# A helical minibinder against a Thalassospira DUF1795 protein

The chemical problem at this site was to cover exposed hydrophobic side chains while accommodating the acids, bases and backbone groups among them. The target, a DUF1795 domain-containing protein from Thalassospira, presented this mixture on strands and adjoining loops. Every structure and outcome described here came from prediction, and no binding was measured.

Target sequence: MTIRKFALLCTISFAFALAGCSSKYRTDNHQVIETVAPGSSFYIMLPKDGIFGEINYMNSGQMLSNEVYRRLLPYSETVYRAENVEDLEEAFVRAAEKKLDFLIDPEILHWEDRATEWSGRPDRITIKYQAYQVDDKMLLVTSTLSASSKWATFGGDHPVDLLPVPTKQFVSSLLGKHLDIEQ

Starting binder: QYEERRRLRQKAGEKYVESYRKYREALRNGASEAEIEYLYRKTRELNRKYLELLEEDDEYEYYYYNQ

Folding the sequences together gives this model.
């Protein structure tokens, strides 16, 4: 089996497993190029807040940054959280000045709160997580993860409540470990 | 078409991963400076191309799945 056939087969199998086992979570554009060692240092960018239609969900970027921080901190020597929204190049410069090993770029692609939409649609988020080595700016992990609150009977009434599972999956992929969501 | 874009992105990712792993292997094994520089430049270009496709696909997926 060639590497291309193996990679394609793994991608297809992964998509089927997610669609069959969880109707509330979907993984797209997932690639782990290289995992990172526990005890490393991280720069977490501050995401821009999510927008849906005319509504700006203030502080949603901070909520995402906080969740990444919470999941990473137990496995890290140092975790710095950016105080301002930056472009990627600015963040690389600051991470290098601080001598941090890795840069985490979480991005909100979709953030929809059913309470503000009055549509009967569930809460929904789509988050793109990317991790880079600061030294050479090379991508190490990319993962786009979507979640919906079709779990209304079990929680997920607000988009922020959907963040723990996707963020745990991202951090697990980054570290090459299975992590408890409670951390 | 969406399927064709996904295939292009997946192919770009595979090329990047392959080049990245050769580059890391060259560093680990102490390959010549010339070989390391070649692999670094190749891998950087593949990294750039993959990131471009990832960004374009995000825009498409946003509109496609959230309408």
């Amino acid at each position: 089996m060639t590497i291309r056939k193996f990679a394609l087969l793994c991608t297809i199998s992964f998509a089927f497993a997610l669609a069959g086992c969880s109707s509330k979570y979907r993984t797209d554009n997932h690639q782990v190029i290289e995992t990172v060692a526990p005890g490393s240092s991280f720069y977490i960018m501050l995401p821009k807040d999510g927008i849906f239609g005319e509504i700006n969900y203030m502080n949603s970027g901070q909520m995402l940054s906080n969740e990444v921080y919470r999941r990473l901190l137990p496995y890290s020597e140092t975790v710095y959280r950016a105080e301002n929204v930056e472009d990627l190049e600015e963040a690389f410069v600051r991470a290098a000045e601080k001598k941090l090993d890795f840069l985490i770029d979480p991005e909100i692609l979709h953030w929809e709160d059913r309470a503000t939409e009055w549509s009967g649609r569930p809460d929904r988020i789509t988050i793109k997580y990317q991790a880079y080595q600061v030294d050479d700016k090379m991508l190490l992990v990319t993962s786009t993860l979507s979640a919906s609150s079709k779990w209304a009977t079990f929680g997920g009434d607000h988009p922020v409540d959907l963040l723990p599972v996707p963020t745990k999956q991202f951090v697990s992929s980054l570290l090459g470990k299975h992590l408890d969501i409670e951390q | 078409q969406y399927e064709e874009r996904r295939r292009l992105r997946q192919k770009a990712g595979e090329k990047y991963v392959e080049s990245y792993r050769k580059y890391r292997e060259a560093l680990r094994n102490g390959a010549s400076e010339a070989e390391i520089e070649y692999l670094y430049r190749k891998t950087r270009e593949l990294n750039r191309k993959y990131l471009e496709l990832l960004e374009e696909d995000d825009e498409y997926e946003y509109y496609y799945y959230n309408q």

The binder had 67 residues and met the target with two helices. The first lay against the target's Ile33 and Glu34, both reached the stretch from Met138 to Leu140, and the second continued toward Lys128 and Asp28. Each trial was made on the best design so far and compared with it.

## The hydrophobic patch and its acidic borders

Trial 1 combined Leu51→Tyr and Glu61→Asp in the second helix. Leu51 had rested against the target's Tyr132 and Leu139, while Glu61 sat near the like-charged Asp28. The pair was computed to be strongly unfavorable, and no reliable complex emerged. Tyrosine may have crowded the leucine's space, and aspartate kept the negative charge, but their effects could not be separated.

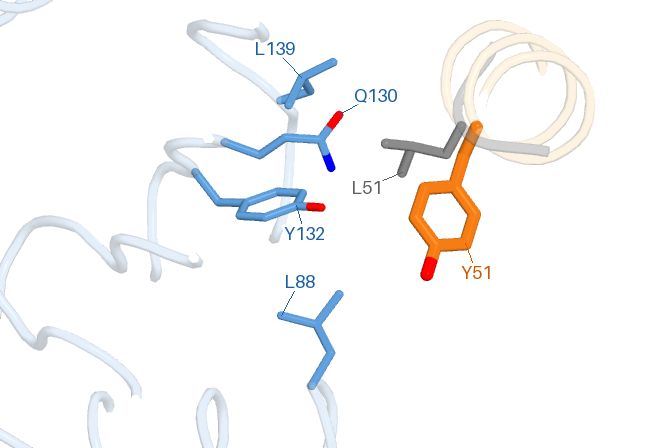
Leu51→Tyr is overlaid on the earlier pose near Leu88, Gln130, Tyr132 and Leu139, with the old side chain gray, the new one orange and target residues blue. Only one of the repeated predictions is pictured each time, with dashes for its possible hydrogen bonds; the description keeps to bonds found in a majority of the models.

In trial 2, Tyr23→Phe removed a hydroxyl from a first-helix residue that only grazed the target's Asp136 and Met138. The computed effect was neutral, and the replacement was not kept. Phenylalanine still brushed Met138, suggesting that the hydroxyl contributed little in this design.

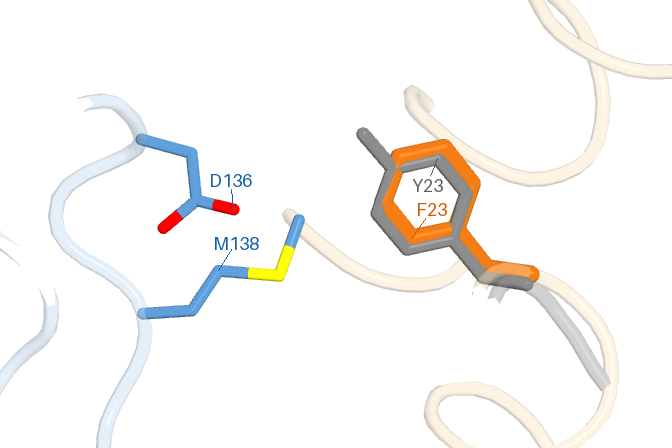
Tyr23→Phe is shown with the target's Asp136 and Met138.

Trial 3, Glu61→Arg, reversed the charge beside the target's Asp28. This was computed to be favorable and became the best design so far. Arginine lay against Asp28 and formed a salt bridge with it. Exchanging repulsion for attraction probably outweighed both the nearby positive charge of the target's Arg26 and the loss of contact between binder Arg9 and target Asn29.

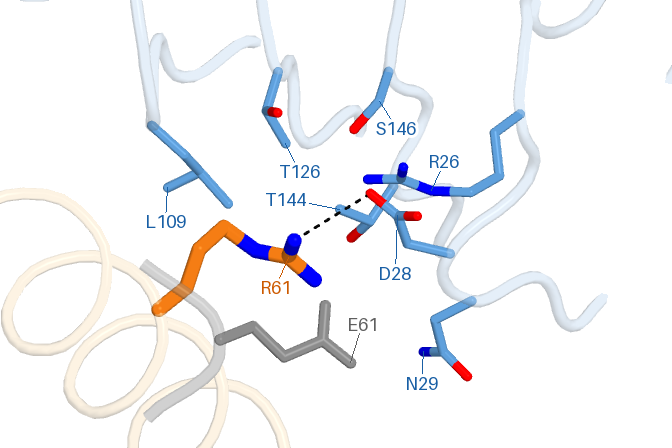
Glu61→Arg is shown among target residues including Arg26, Asp28 and Asn29.

Trial 4 introduced Tyr20→Glu in the first helix. The tyrosine had covered the target's Ile33, Glu34, Met138 and Leu140 and hydrogen-bonded to Glu34. The replacement was computed to be highly unfavorable, leaving no dependable binding pose. A carboxylate would plausibly be costly among hydrophobic groups and beside another acid.

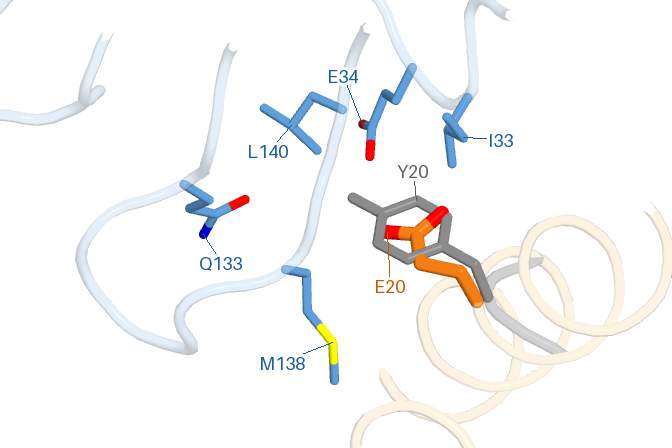
Tyr20→Glu is overlaid on the earlier pose beside the target's Ile33, Glu34, Met138 and Leu140.

Trial 5 changed the same tyrosine, with the same partners, by Tyr20→Leu. The result was computed to be about neutral, so tyrosine stayed. Leucine touched Glu34 and Met138 without a hydrogen bond, while binder Val17 picked up the contact with Ile33. Nonpolar coverage apparently sufficed here, helped perhaps by that neighbor.

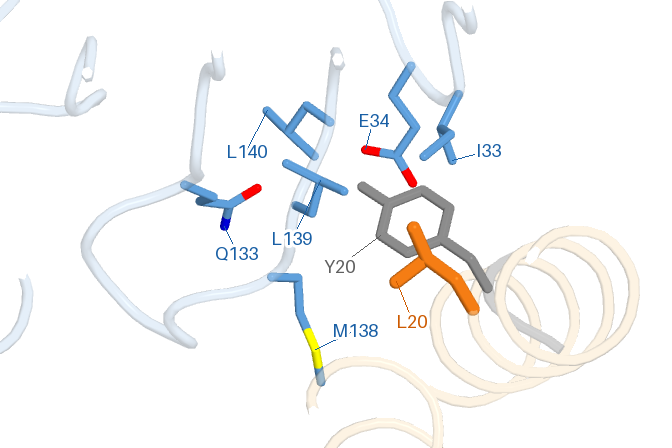
Tyr20→Leu is shown with the target's Ile33, Glu34, Met138 and Leu140.

## Across the strands and their edge

In trial 6, Tyr50→Glu replaced a second-helix ring that leaned on the target's Leu139 and Thr142. It was computed to be strongly unfavorable, and the binder could not be placed with confidence. The likely costs were uncovering Leu139 and bringing a charge against it.

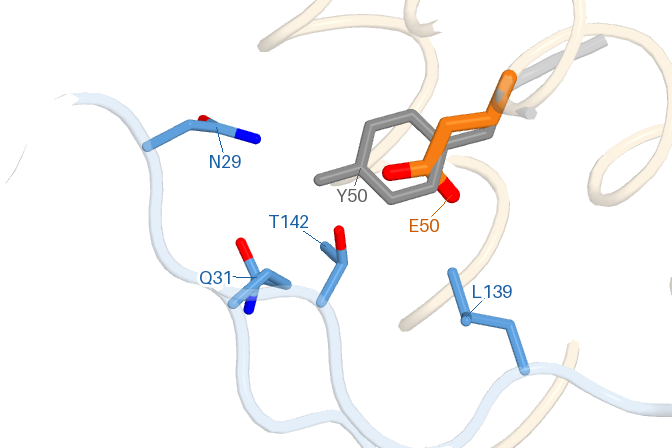
Tyr50→Glu is overlaid on the earlier pose near the target's Leu139 and Thr142.

Trial 7 paired Arg24→Phe in the first helix with Leu54→Phe in the second. Arg24 had formed a salt bridge with the target's Glu34, and Leu54 had touched Thr142. Together they were computed to be very unfavorable, with no trustworthy complex. Losing the ion pair, forcing a ring against the strand, or both could have been responsible.

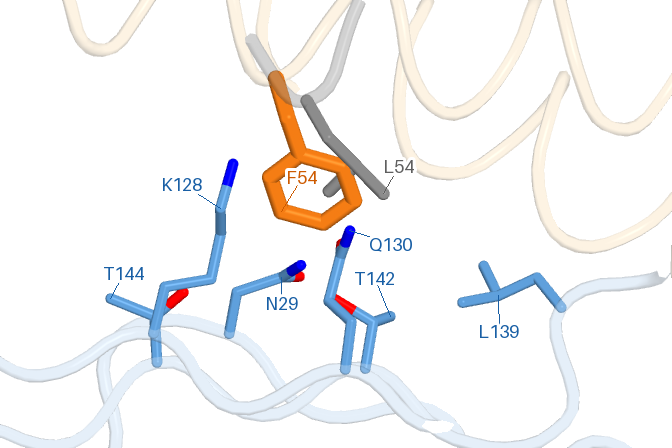
Leu54→Phe is overlaid on the earlier pose near the target's Asn29, Lys128, Thr142 and Thr144.

Trial 8 made Asn47→Asp. This second-helix asparagine had hydrogen-bonded to the target backbone at Lys137 and Leu139 and touched Met138. Despite the similar shape, the replacement was computed to be strongly unfavorable, and the pose became uncertain. An amide can donate a hydrogen bond to a backbone carbonyl, whereas a carboxylate cannot, which offered a likely explanation.

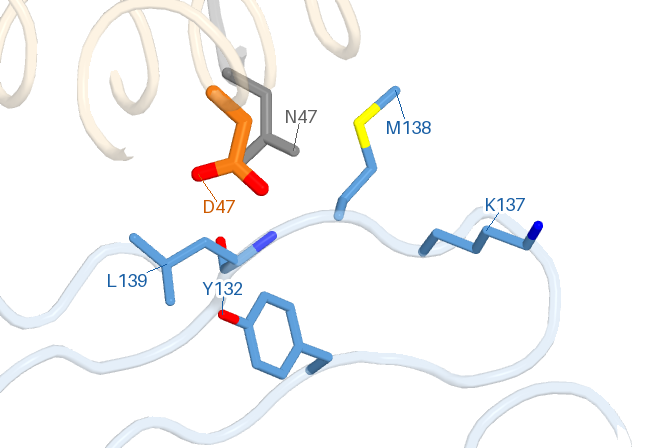
Asn47→Asp is overlaid on the earlier pose beside the target's Lys137, Met138 and Leu139.

Farther along that helix, trial 9 tested Asp58→Ala. The aspartate had contacted the target's Leu109 and formed a salt bridge with Lys128, though it also lay near the acidic Glu107. Truncating it was computed to be highly unfavorable. Alanine retained only the Leu109 contact, and binder Glu55 paired with Lys128 instead. That substitute evidently did not compensate, suggesting that the placement of the acid mattered.

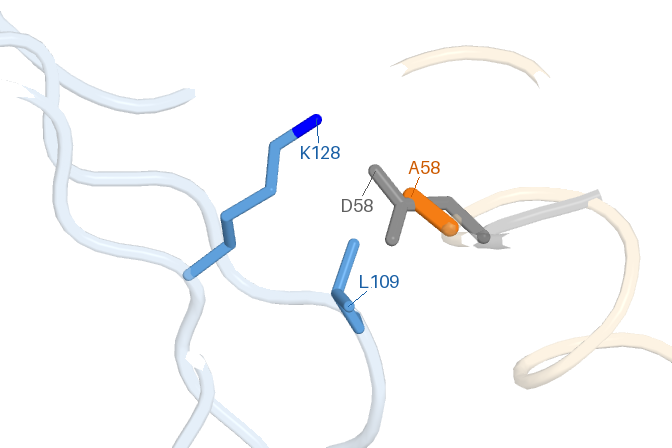
Asp58→Ala is shown with the target's Leu109 and Lys128.

## The rim of the interface

Trial 10, Arg24→Lys, kept the positive charge that had paired with the target's Glu34. Its computed effect was essentially neutral, and arginine was retained. Lysine formed a salt bridge with Asp136 instead, so either acid seemed an adequate partner.

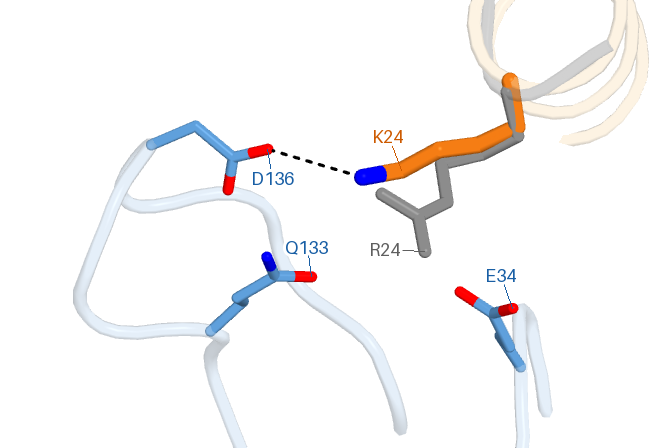
Arg24→Lys is shown with the target's Glu34, Gln133 and Asp136.

Trial 11 made Tyr64→Leu near the end of the second helix, where tyrosine had no persistent target contact. The replacement was computed to be favorable and was carried forward. Leucine made no lasting contact either. Binder Tyr65 gained a hydrogen bond to the target's Thr126, while binder Asn47 lost its contacts with Lys137 and Met138. These shifts did not clearly explain the gain, although leucine's preference for helices may have helped.

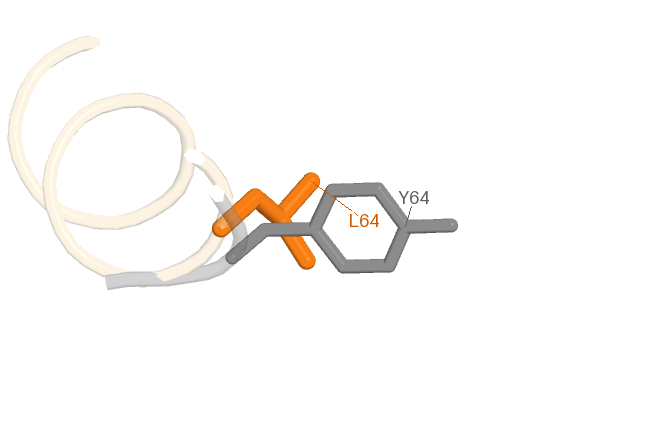
Tyr64→Leu is shown with no target residue near enough to draw.

Trial 12 joined Arg9→His in the first helix with Tyr50→Phe. Arg9 had hydrogen-bonded to the target's Asn29 in the best design so far, and Tyr50 had touched Gln31, Leu139 and Thr142. This combination was computed to be strongly unfavorable. Histidine met Asn29 without the hydrogen bond, phenylalanine lost Gln31, and the bridge from binder Arg61 to Asp28 disappeared. Small polar losses may have shifted the binder, but neither replacement could be blamed individually.

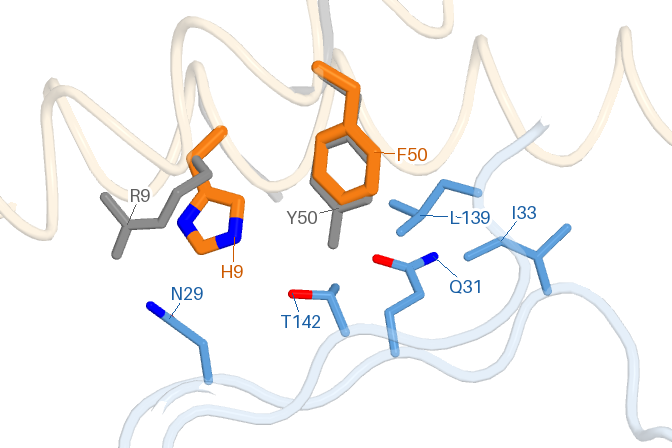
Tyr50→Phe and Arg9→His are shown with the target's Asn29, Gln31, Ile33, Leu139 and Thr142.

## Side-chain and backbone hydrogen bonds

Trial 13 introduced Tyr20→Asn at the ring spanning the target's Ile33, Glu34, Met138 and Leu140. It was computed to be unfavorable. Asparagine preserved the Glu34 hydrogen bond and touched Ile33, but no longer reached Met138 or Leu140. Taken with the leucine and glutamate variants, this suggested that nonpolar bulk mattered more than the hydrogen bond.

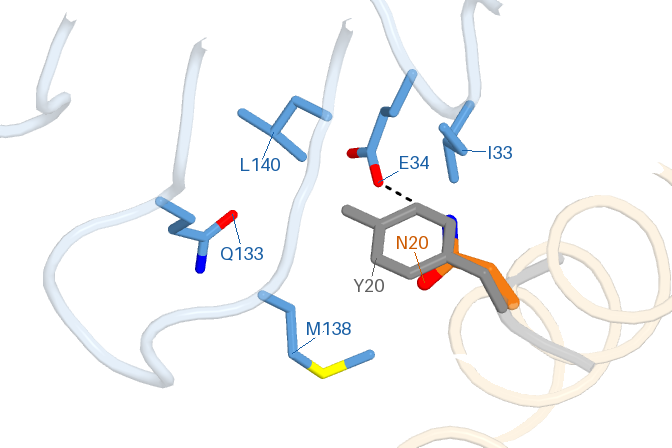
Tyr20→Asn is shown with the target's Ile33, Glu34, Met138 and Leu140.

Trial 14 combined Asn47→Gln and Tyr65→Asp. Asn47 had hydrogen-bonded to the backbone of the target's Leu139, while Tyr65 had lain against His110 and hydrogen-bonded to Thr126. The pair was computed to be favorable, and both entered the best design so far. Glutamine bonded to the Lys137 backbone and touched Leu139. Aspartate kept the His110 contact and formed a salt bridge with Arg124. Either the longer amide or the new ion pair could have supplied the benefit.

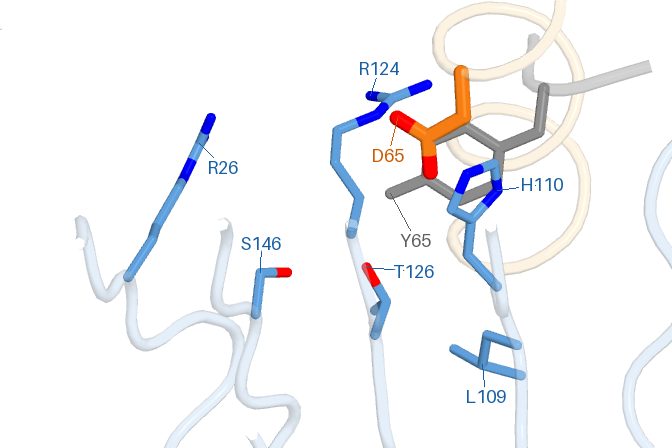
Tyr65→Asp is shown among target residues including His110, Arg124 and Thr126.

In trial 15, Tyr16→Arg replaced a first-helix ring that covered the target's Ile33 and Leu139 and hydrogen-bonded to the Leu139 backbone. The computed outcome was strongly unfavorable. Arginine kept those contacts and added a hydrogen bond to Gln31, but binder Arg9 and Asp57 lost interactions with Asn29. A flexible, charged side chain was probably a poor substitute for a ring on this hydrophobic surface.

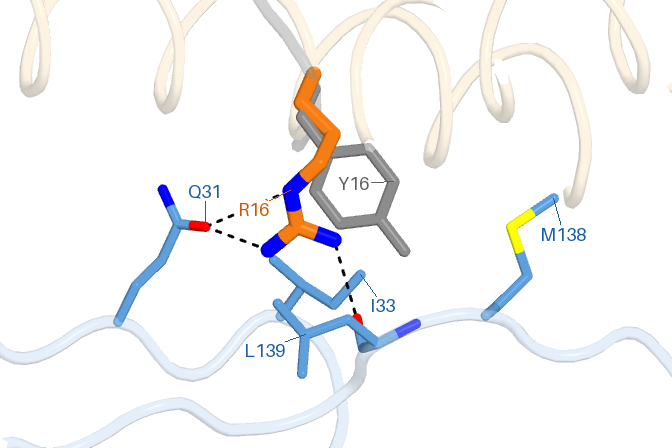
Tyr16→Arg is shown with the target's Gln31, Ile33, Met138 and Leu139.

Trial 16, Gln47→Met, removed the amide that had bonded to the target's Lys137 backbone and touched Leu139. This was computed to be unfavorable. Methionine settled against Met138 and Leu139, and binder Arg44 took up a bond to the Lys137 backbone. As with aspartate, the result suggested that position 47 needed its own hydrogen-bond donor.

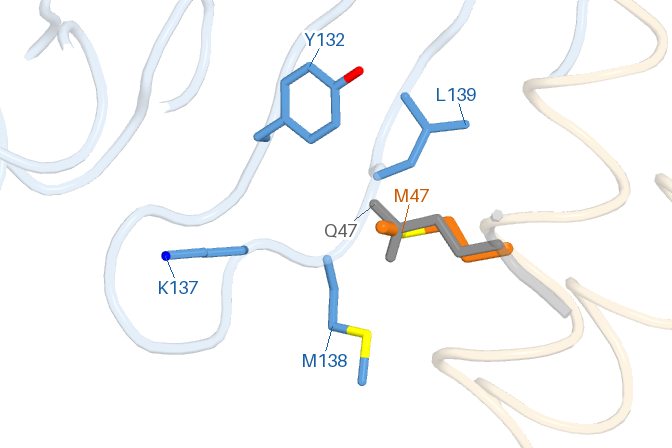
Gln47→Met is shown with the target's Tyr132, Lys137, Met138 and Leu139.

## The assembled interface

The best design overall came from trial 14 and carried Asn47→Gln, Glu61→Arg, Tyr64→Leu and Tyr65→Asp. It was computed to be far more favorable than the start, with a confidently predicted interface.

Final binder: QYEERRRLRQKAGEKYVESYRKYREALRNGASEAEIEYLYRKTRELQRKYLELLEEDDEYRYYLDNQ

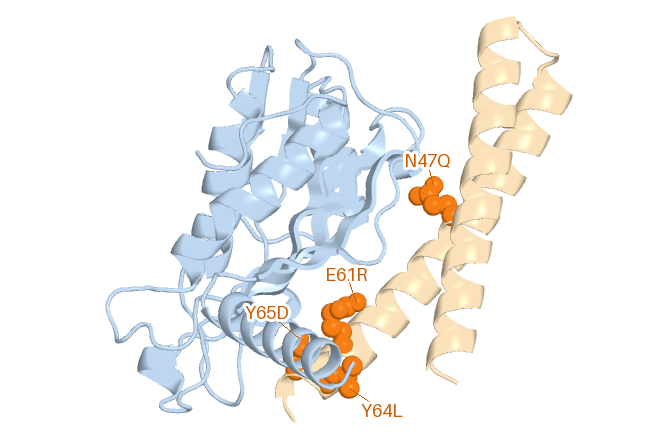
The final complex is shown with the target pale blue, the binder pale orange and the side chains that differ from the start as orange spheres.

The predictions favored nonpolar cover over the target's Ile33, Met138 and Leu139, supplied by tyrosines at binder positions 16, 20 and 50, with leucine tolerated at 20. Beside the exposed target backbone, they favored a neutral amide at binder position 47.

Around this center, they favored complementary charges on the binder: Asp58 facing Lys128, Arg61 facing Asp28, and arginine or lysine at 24 facing Glu34 or Asp136. Binder Asp65 facing Arg124 fitted that pattern, although it was never tested alone, and leucine was preferred to tyrosine at 64 without touching the target.

The predictions argued against charges at binder positions 16, 20 and 50, a small polar residue at 20, and losing the amide at 47 or the acid at 58. Larger rings at 51 and 54 remained suspect, having been tried only alongside other replacements.